Tuning a nanobody against black swan lysozyme g

A tyrosine on a loop, next to a helix carrying both positive and negative charges, is the most distinctive residue of this site on lysozyme g from Cygnus atratus. Every structure and binding outcome here was computed, and none was measured.

Target sequence: RTDCYGNVNRIDTTGASCKTAKPEGLSYCGVPASKTIAERDLKAMDRYKTIIKKVGEKLCVEPAVIAGIISRESHAGKVLKNGWGDRGNGFGLMQVDKRSHKPQGTWNGEVHITQGTTILTDFIKRIQKKFPSWTKDQQLKGGISAYNAGAGNVRSYARMDIGTTHDDYANDVVARAQYYKQHGY

Starting nanobody: EVQLVESGGGLVKPGGSLRLSCAASGFTFSSNPMFWFRQAPGKEREFVSAIYFTGYILYADSVKGRFTISRDNAKNSLYLQMNSLRAEDTAVYYCVTNIVYDDEHVEYWGQGTLVTVSS

Co-folded model of the target and the binder:
């Protein structure tokens, strides 16, 4: 089972901001831009599909959400140099921050994806405590936002992404995840 | 050379229907997403609908329930069935694709077909 933290298809999303879309060479923004980027990453993502689904089952997280984060963080590894990004501060497919965590495993392996997904579930649980009146779906969105900018940055549902990279992190990841859920993740 | 040629536009009364077509050539049609965008006079281009190469379909909220996107990979053709047309649907409609190569991605736009919804 992979549904402990809600259903990404039920989450409202405004998709990628133009700050995210334009560097990707897109003349449009929003949900269509997020899904175009997710589709561009699909071939590379499929290399990791079995691992992503295994980790999703293990931690009870939708594999599509894991894939959405991997697409946003590293384009399924396409932008990494020797498994590193963010000028050497982000490790692996899920860009685990070495300043906050000791990176574990190989940059594209099950141990790494387990570590990144555990960080996500820890943030979701912090959002559940911070906003117990939100639905599970809303708390999942908040946890995704916190994955990028910390739980302290999530101050309200409507503005949770203000302060994330390009002010669109959870909205963009949710839209990408919805694409991957339709593609067997 | 990539070519996208729209057809099927015209004048229609409110509540009427039109079917737009886009003939595509110069790329592997079945492996790429296809889009409809529109632009009304004096306004910015607006997303209308997408059909991704896997069959995933997306609509703008303003057209959901009235417009249906489809594709025929055997004929390299994209379609937009437009029902219950309104004055605000008046625009030039563009067929668009985003082609992904190993080391680049390129966006192509057709020349457009005019749809006018008027009494």
């Amino acid at each position: 089972r992979t549904d402990c933290y809600g259903n990404v298809n039920r989450i409202d999303t405004t998709g990628a901001s133009c700050k995210t879309a334009k560097p990707e060479g897109l003349s449009y923004c929003g949900v269509p831009a997020s899904k175009t980027i997710a589709e561009r990453d699909l071939k590379a993502m499929d290399r990791y599909k079995t691992i992503i689904k295994k980790v999703g089952e293990k931690l009870c997280v939708e594999p599509a959400v894991i894939a959405g984060i991997i697409s946003r963080e590293s384009h399924a590894g396409k932008v990494l140099k020797n498994g590193w990004g963010d000028r050497g501060n982000g490790f692996g497919l899920m860009q685990v921050d070495k300043r906050s965590h000791k990176p574990q495993g190989t940059w594209n392996g099950e141990v790494h994806i387990t570590q990144g997904t555990t960080i996500l579930t820890d943030f979701i649980k912090r959002i559940q405590k911070k906003f117990p009146s939100w639905t599970k779906d809303q708390q999942l969105k908040g946890g995704i936002s916190a994955y990028n900018a910390g739980a302290g940055n999530v101050r309200s549902y409507a503005r949770m992404d203000i302060g994330t990279t390009h002010d669109d992190y959870a909205n963009d990841v949710v839209a990408r995840a919805q694409y991957y859920k339709q593609h067997g993740y | 050379e990539v070519q996208l040629v729209e057809s099927g536009g015209g004048l229609v009364k409110p509540g009427g229907s039109l079917r737009l077509s886009c003939a595509a050539s110069g790329f592997t049609f079945s492996s790429n997403p296809m889009f409809w965008f529109r632009q009304a006079p004096g306004k910015e281009r607006e997303f209308v609908s997408a059909i991704y190469f896997t069959g995933y379909i997306l609509y703008a909220d303003s057209v959901k329930g009235r417009f249906t996107i489809s594709r025929d990979n055997a004929k390299n053709s994209l379609y937009l069935q437009m029902n219950s047309l309104r004055a605000e649907d008046t625009a030039v409609y563009y067929c668009v694709t985003n082609i992904v190569y190993d080391d680049e991605h390129v966006e192509y736009w057709g020349q457009g077909t005019l749809v006018t919804v008027s009494s």

Numbering is sequential along each chain and follows no antibody scheme. Each variant was made from the baseline, meaning the best design so far, and compared with it. The starting nanobody could not be placed reliably on the target.

1. The first variant combined T54->R/N98->Q, in the binder's CDR2 and CDR3, where neither original residue had dependable contacts. The pair yielded a binder predicted to grip the target less firmly than the baseline. Its placement remained uncertain, so contacts could not explain the drop.

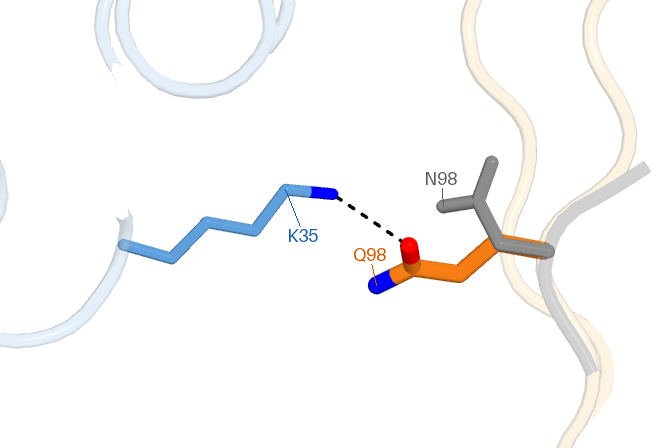
N98->Q near target K35, with the old binder overlaid on the new pose, the old side chain gray, the new one orange and target residues blue. Throughout, dashed lines are the polar contacts of just the one model drawn; the text follows the consensus of the predictions, so the two can differ.

2. F53->N/L58->Q made two hydrophobic CDR2 residues polar, neither with an established partner. For modelled binding, this was detrimental. No trustworthy binding mode emerged to show why.

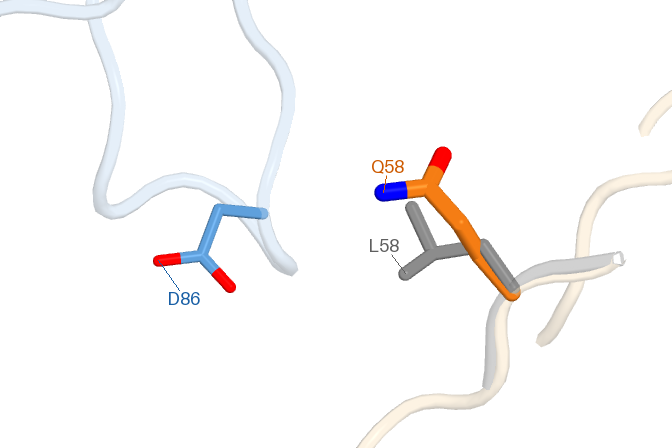
L58->Q near target D86, with the old binder overlaid on the new pose.

3. Y52->H/F53->I put smaller side chains in place of adjacent CDR2 aromatics whose contacts were unknown. This rendered the binder less potent in predicted binding, and it still had no clear position on the target.

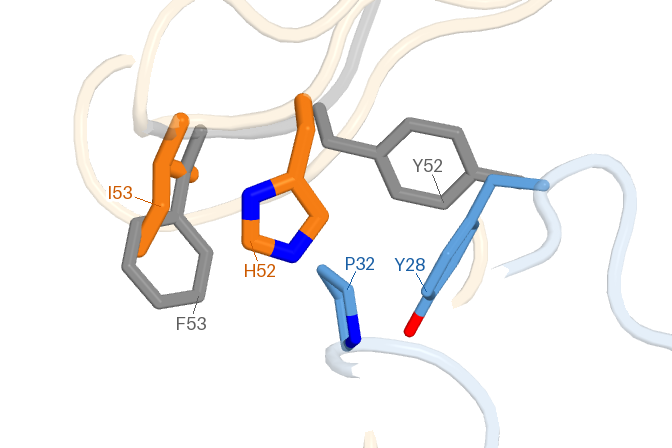
Y52->H/F53->I near target Y28 and P32, with the old binder superimposed on the new pose.

4. P33->R/F53->K/E107->I changed one residue in each CDR, again without known contacts. Following these substitutions, the target was expected to be bound about as well as before. Docking stayed ambiguous, and the starting design remained the baseline.

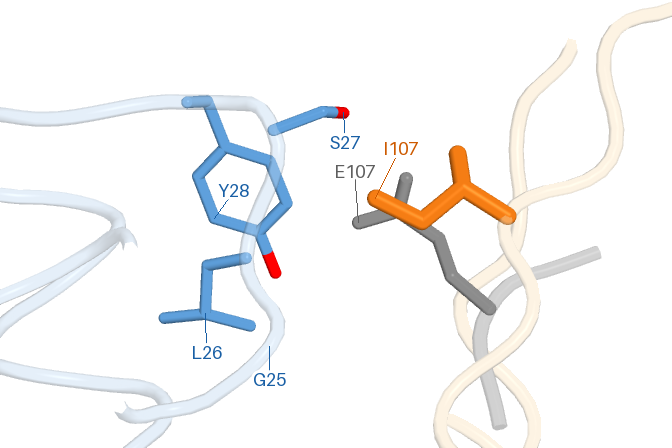
E107->I beside target G25, L26, S27 and Y28.

5. Y52->F/F53->R removed a hydroxyl and added a positive charge in the still unplaced CDR2. The resulting binder was predicted to grip far more firmly and became the baseline. A well-defined complex appeared, with binder F52 against target K35, T36 and E39, and binder R53 forming a backbone hydrogen bond to E39. The phenyl ring may have suited the aliphatic parts of those helix side chains, and arginine the nearby negative charge, but neither substitution was tested alone.

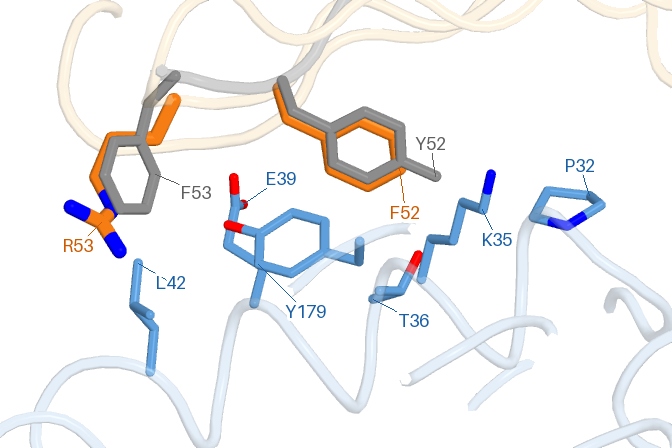
Y52->F/F53->R among target P32, K35, T36, E39, L42 and Y179.

6. F52->S/R53->Y/T54->S replaced the ring on the helix, the residue bonded to target E39, and a threonine that touched and hydrogen-bonded to target H183. For predicted binding, this was highly detrimental. The defined complex was lost, perhaps partly because serine was too small to cover the helix.

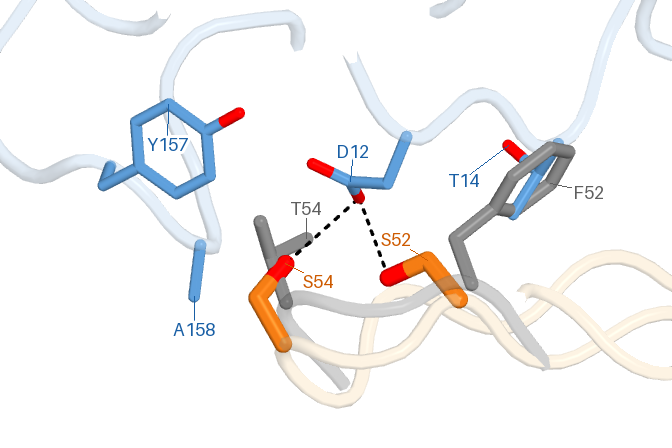
T54->S and F52->S near target D12, T14, Y157 and A158, with the old binder overlaid on the new pose.

7. H105->N/E107->Y altered CDR3. The histidine had touched target G25 and R40, hydrogen-bonding to the latter, while the glutamate had rested against target S27 and Y28 and bonded to the side chain and backbone of S27. The pair left the binder far less potent in computed binding. No reliable placement survived, possibly because tyrosine could not reproduce the carboxylate's two hydrogen bonds.

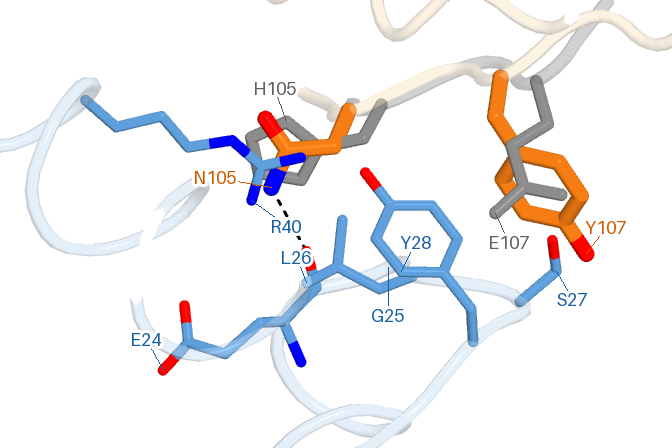
H105->N/E107->Y beside target G25, S27, Y28 and R40.

8. F52->E/R53->S exchanged the ring lying on target K35, T36 and E39 for an acid, and shortened its E39-bonded neighbour. Afterwards, the target was predicted to be bound far worse than by the baseline. The binder's position became uncertain, and repulsion between the new glutamate and target E39 was one plausible cause.

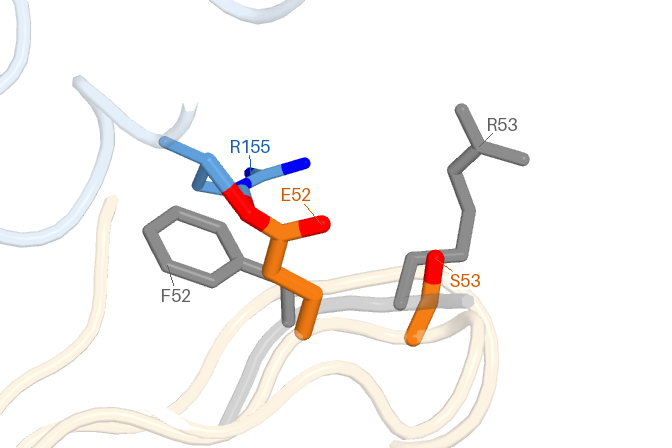
F52->E/R53->S near target R155, with the old binder superimposed on the new pose.

9. R53->K/T54->K/N98->Q changed three residues that hydrogen-bonded to target E39, H183 and R40, respectively. This gave a binder with a much weaker modelled grip and no dependable contacts. Two substitutions were conservative, but longer side chains at binder positions 54 and 98 may have fitted poorly where short polar ones had sat.

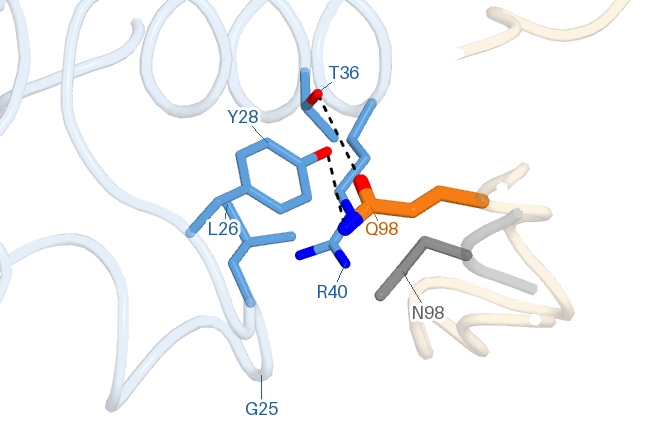
N98->Q among target G25, L26, Y28, T36 and R40.

10. F52->N/N98->M placed an amide where the ring met the target helix, and a nonpolar chain where asparagine bonded to target R40. The predicted effect on binding was strongly detrimental. The binder no longer docked convincingly, plausibly because both positions had their polarity reversed.

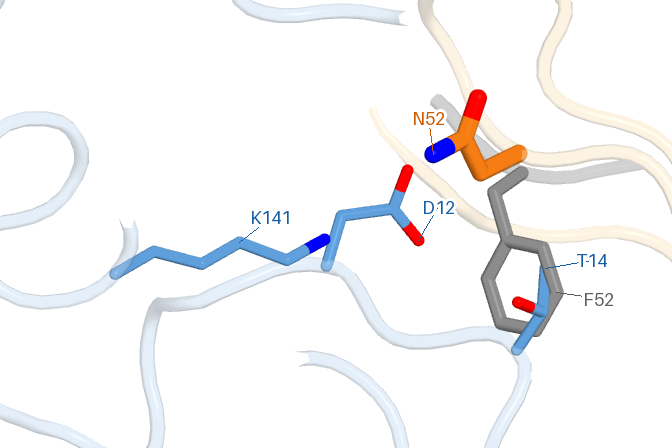
F52->N near target D12, T14 and K141, with the old binder overlaid on the new pose.

11. I57->L/D102->G/H105->Y spanned CDR2 and CDR3, and only the histidine had steady partners, target G25 and R40. The trio rendered the binder more potent in predicted binding and was carried forward. Binder Y105 lay against R40 without the former hydrogen bond, L57 and G102 made no lasting contact, and R53 gained packing against target E39. A broader ring may have suited the target arginine, though the other substitutions could have contributed.

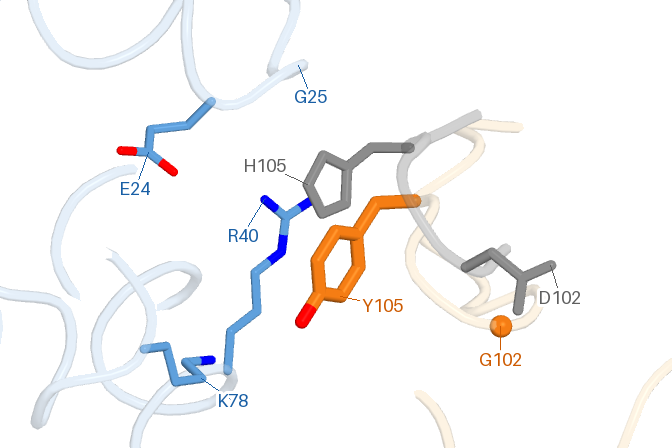
H105->Y and D102->G with target E24, G25, R40 and K78.

12. F35->Y/F52->P/Y105->I changed an aromatic in each CDR, previously resting on target Y28, on K35 and E39, and on R40, respectively. Following this, the target was expected to be bound far worse. No credible arrangement remained, perhaps because two rings were gone and proline restricted the CDR2 backbone.

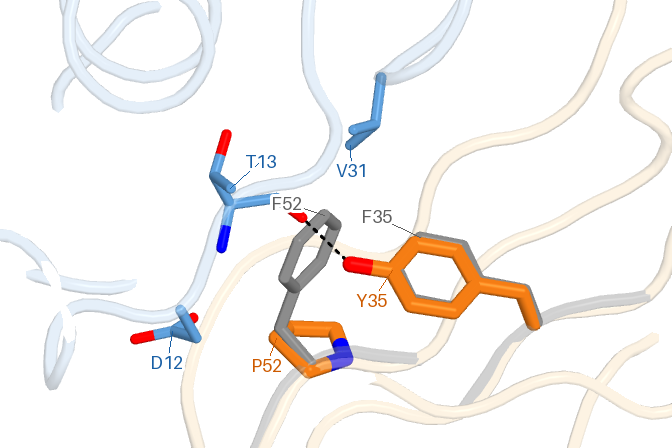
F52->P and F35->Y near target D12, T13 and V31, with the old binder superimposed on the new pose.

13. F29->V/I99->V/V100->L resized hydrophobic residues in CDR1 and CDR3, none consistently touching the target. It yielded a binder predicted to grip far more firmly, which became the baseline. The new residues made no steady contacts either, and binder R53 lost its packing on target E39. Contacts did not explain the gain, although a change in loop shape was possible.

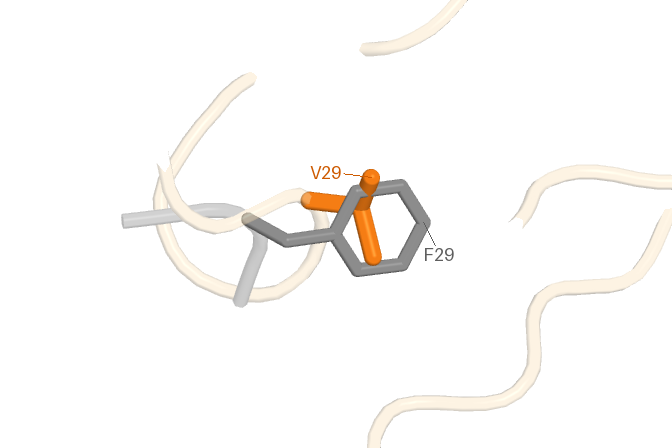
F29->V, with no target residue close enough to draw.

14. F52->Y/R53->M/L58->Y revisited CDR2, where the phenylalanine covered target K35, T36 and E39, the arginine bonded to E39, and the leucine touched target V31, P32 and K35. For computed binding, this was detrimental, although the complex stayed well defined. Binder Y52 kept the ring's contacts, reached target Y179 and hydrogen-bonded to the P32 backbone. Binder M53 retained the backbone bond to E39, and T54 gained one. However, binder Y58 lost contact with P32, and N98 lost its bond to target R40. Those losses, or the missing positive charge, may have outweighed the additions.

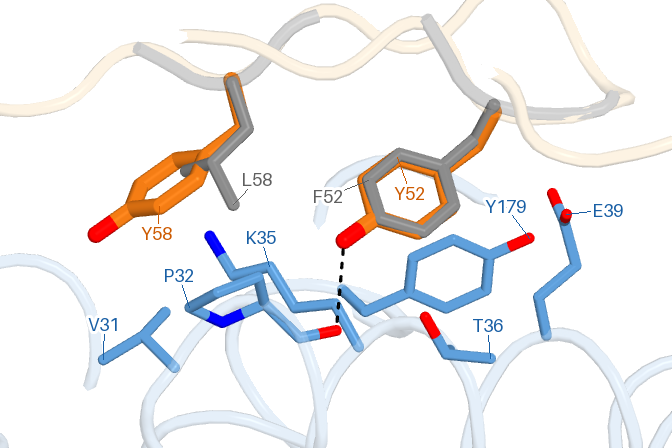
F52->Y and L58->Y among target V31, P32, K35, T36, E39 and Y179.

15. Y56->R/E107->K replaced the CDR2 tyrosine nestled among target K35, Y179, Q182 and H183 and hydrogen-bonded to K35, along with the CDR3 glutamate bonded to target S27. This made the binder far less potent in modelled binding. Its placement became unreliable, possibly because arginine repelled K35 and the lysine side chain could not accept hydrogen bonds from S27.

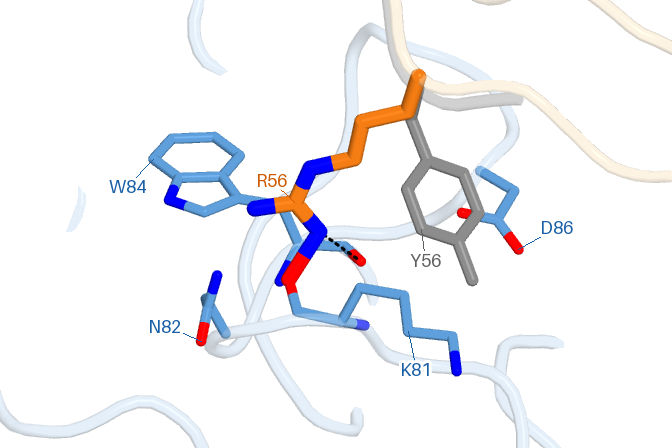
Y56->R near target K81, N82, W84 and D86, with the old binder overlaid on the new pose.

The best design was variant 13, which accumulated F29->V/Y52->F/F53->R/I57->L/I99->V/V100->L/D102->G/H105->Y. It had a confidently modelled interface and was predicted to bind far better than the start.

Final sequence: EVQLVESGGGLVKPGGSLRLSCAASGFTVSSNPMFWFRQAPGKEREFVSAIFRTGYLLYADSVKGRFTISRDNAKNSLYLQMNSLRAEDTAVYYCVTNVLYGDEYVEYWGQGTLVTVSS

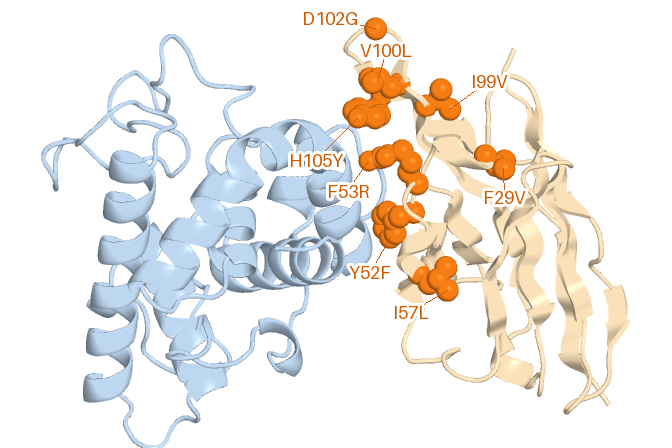
The final complex, with the target pale blue, the binder pale orange and side chains that differ from the start as orange spheres.

For this target, the predictions favored a CDR2 that covered the helices: phenylalanine at 52 on target K35, T36 and E39, arginine at 53 beside E39, threonine at 54 bonded to H183, tyrosine at 56 among K35, Y179, Q182 and H183, and leucine at 58 on V31 and P32. Binder F35 and F37 supplied rings against target Y28, and binder F47 met P32.

In CDR3, they favored a short amide at 98 bonded to target Y28 and R40, an aromatic at 105 against R40, and a carboxylate at 107 for target S27. Loop positions without direct contacts were also worth varying.

Since substitutions always came in groups, the warnings apply to combinations. The predictions disfavored those with small polar residues, an acid or proline at 52, longer side chains at 98, positive charge at 54 or 56, or loss of the glutamate holding target S27.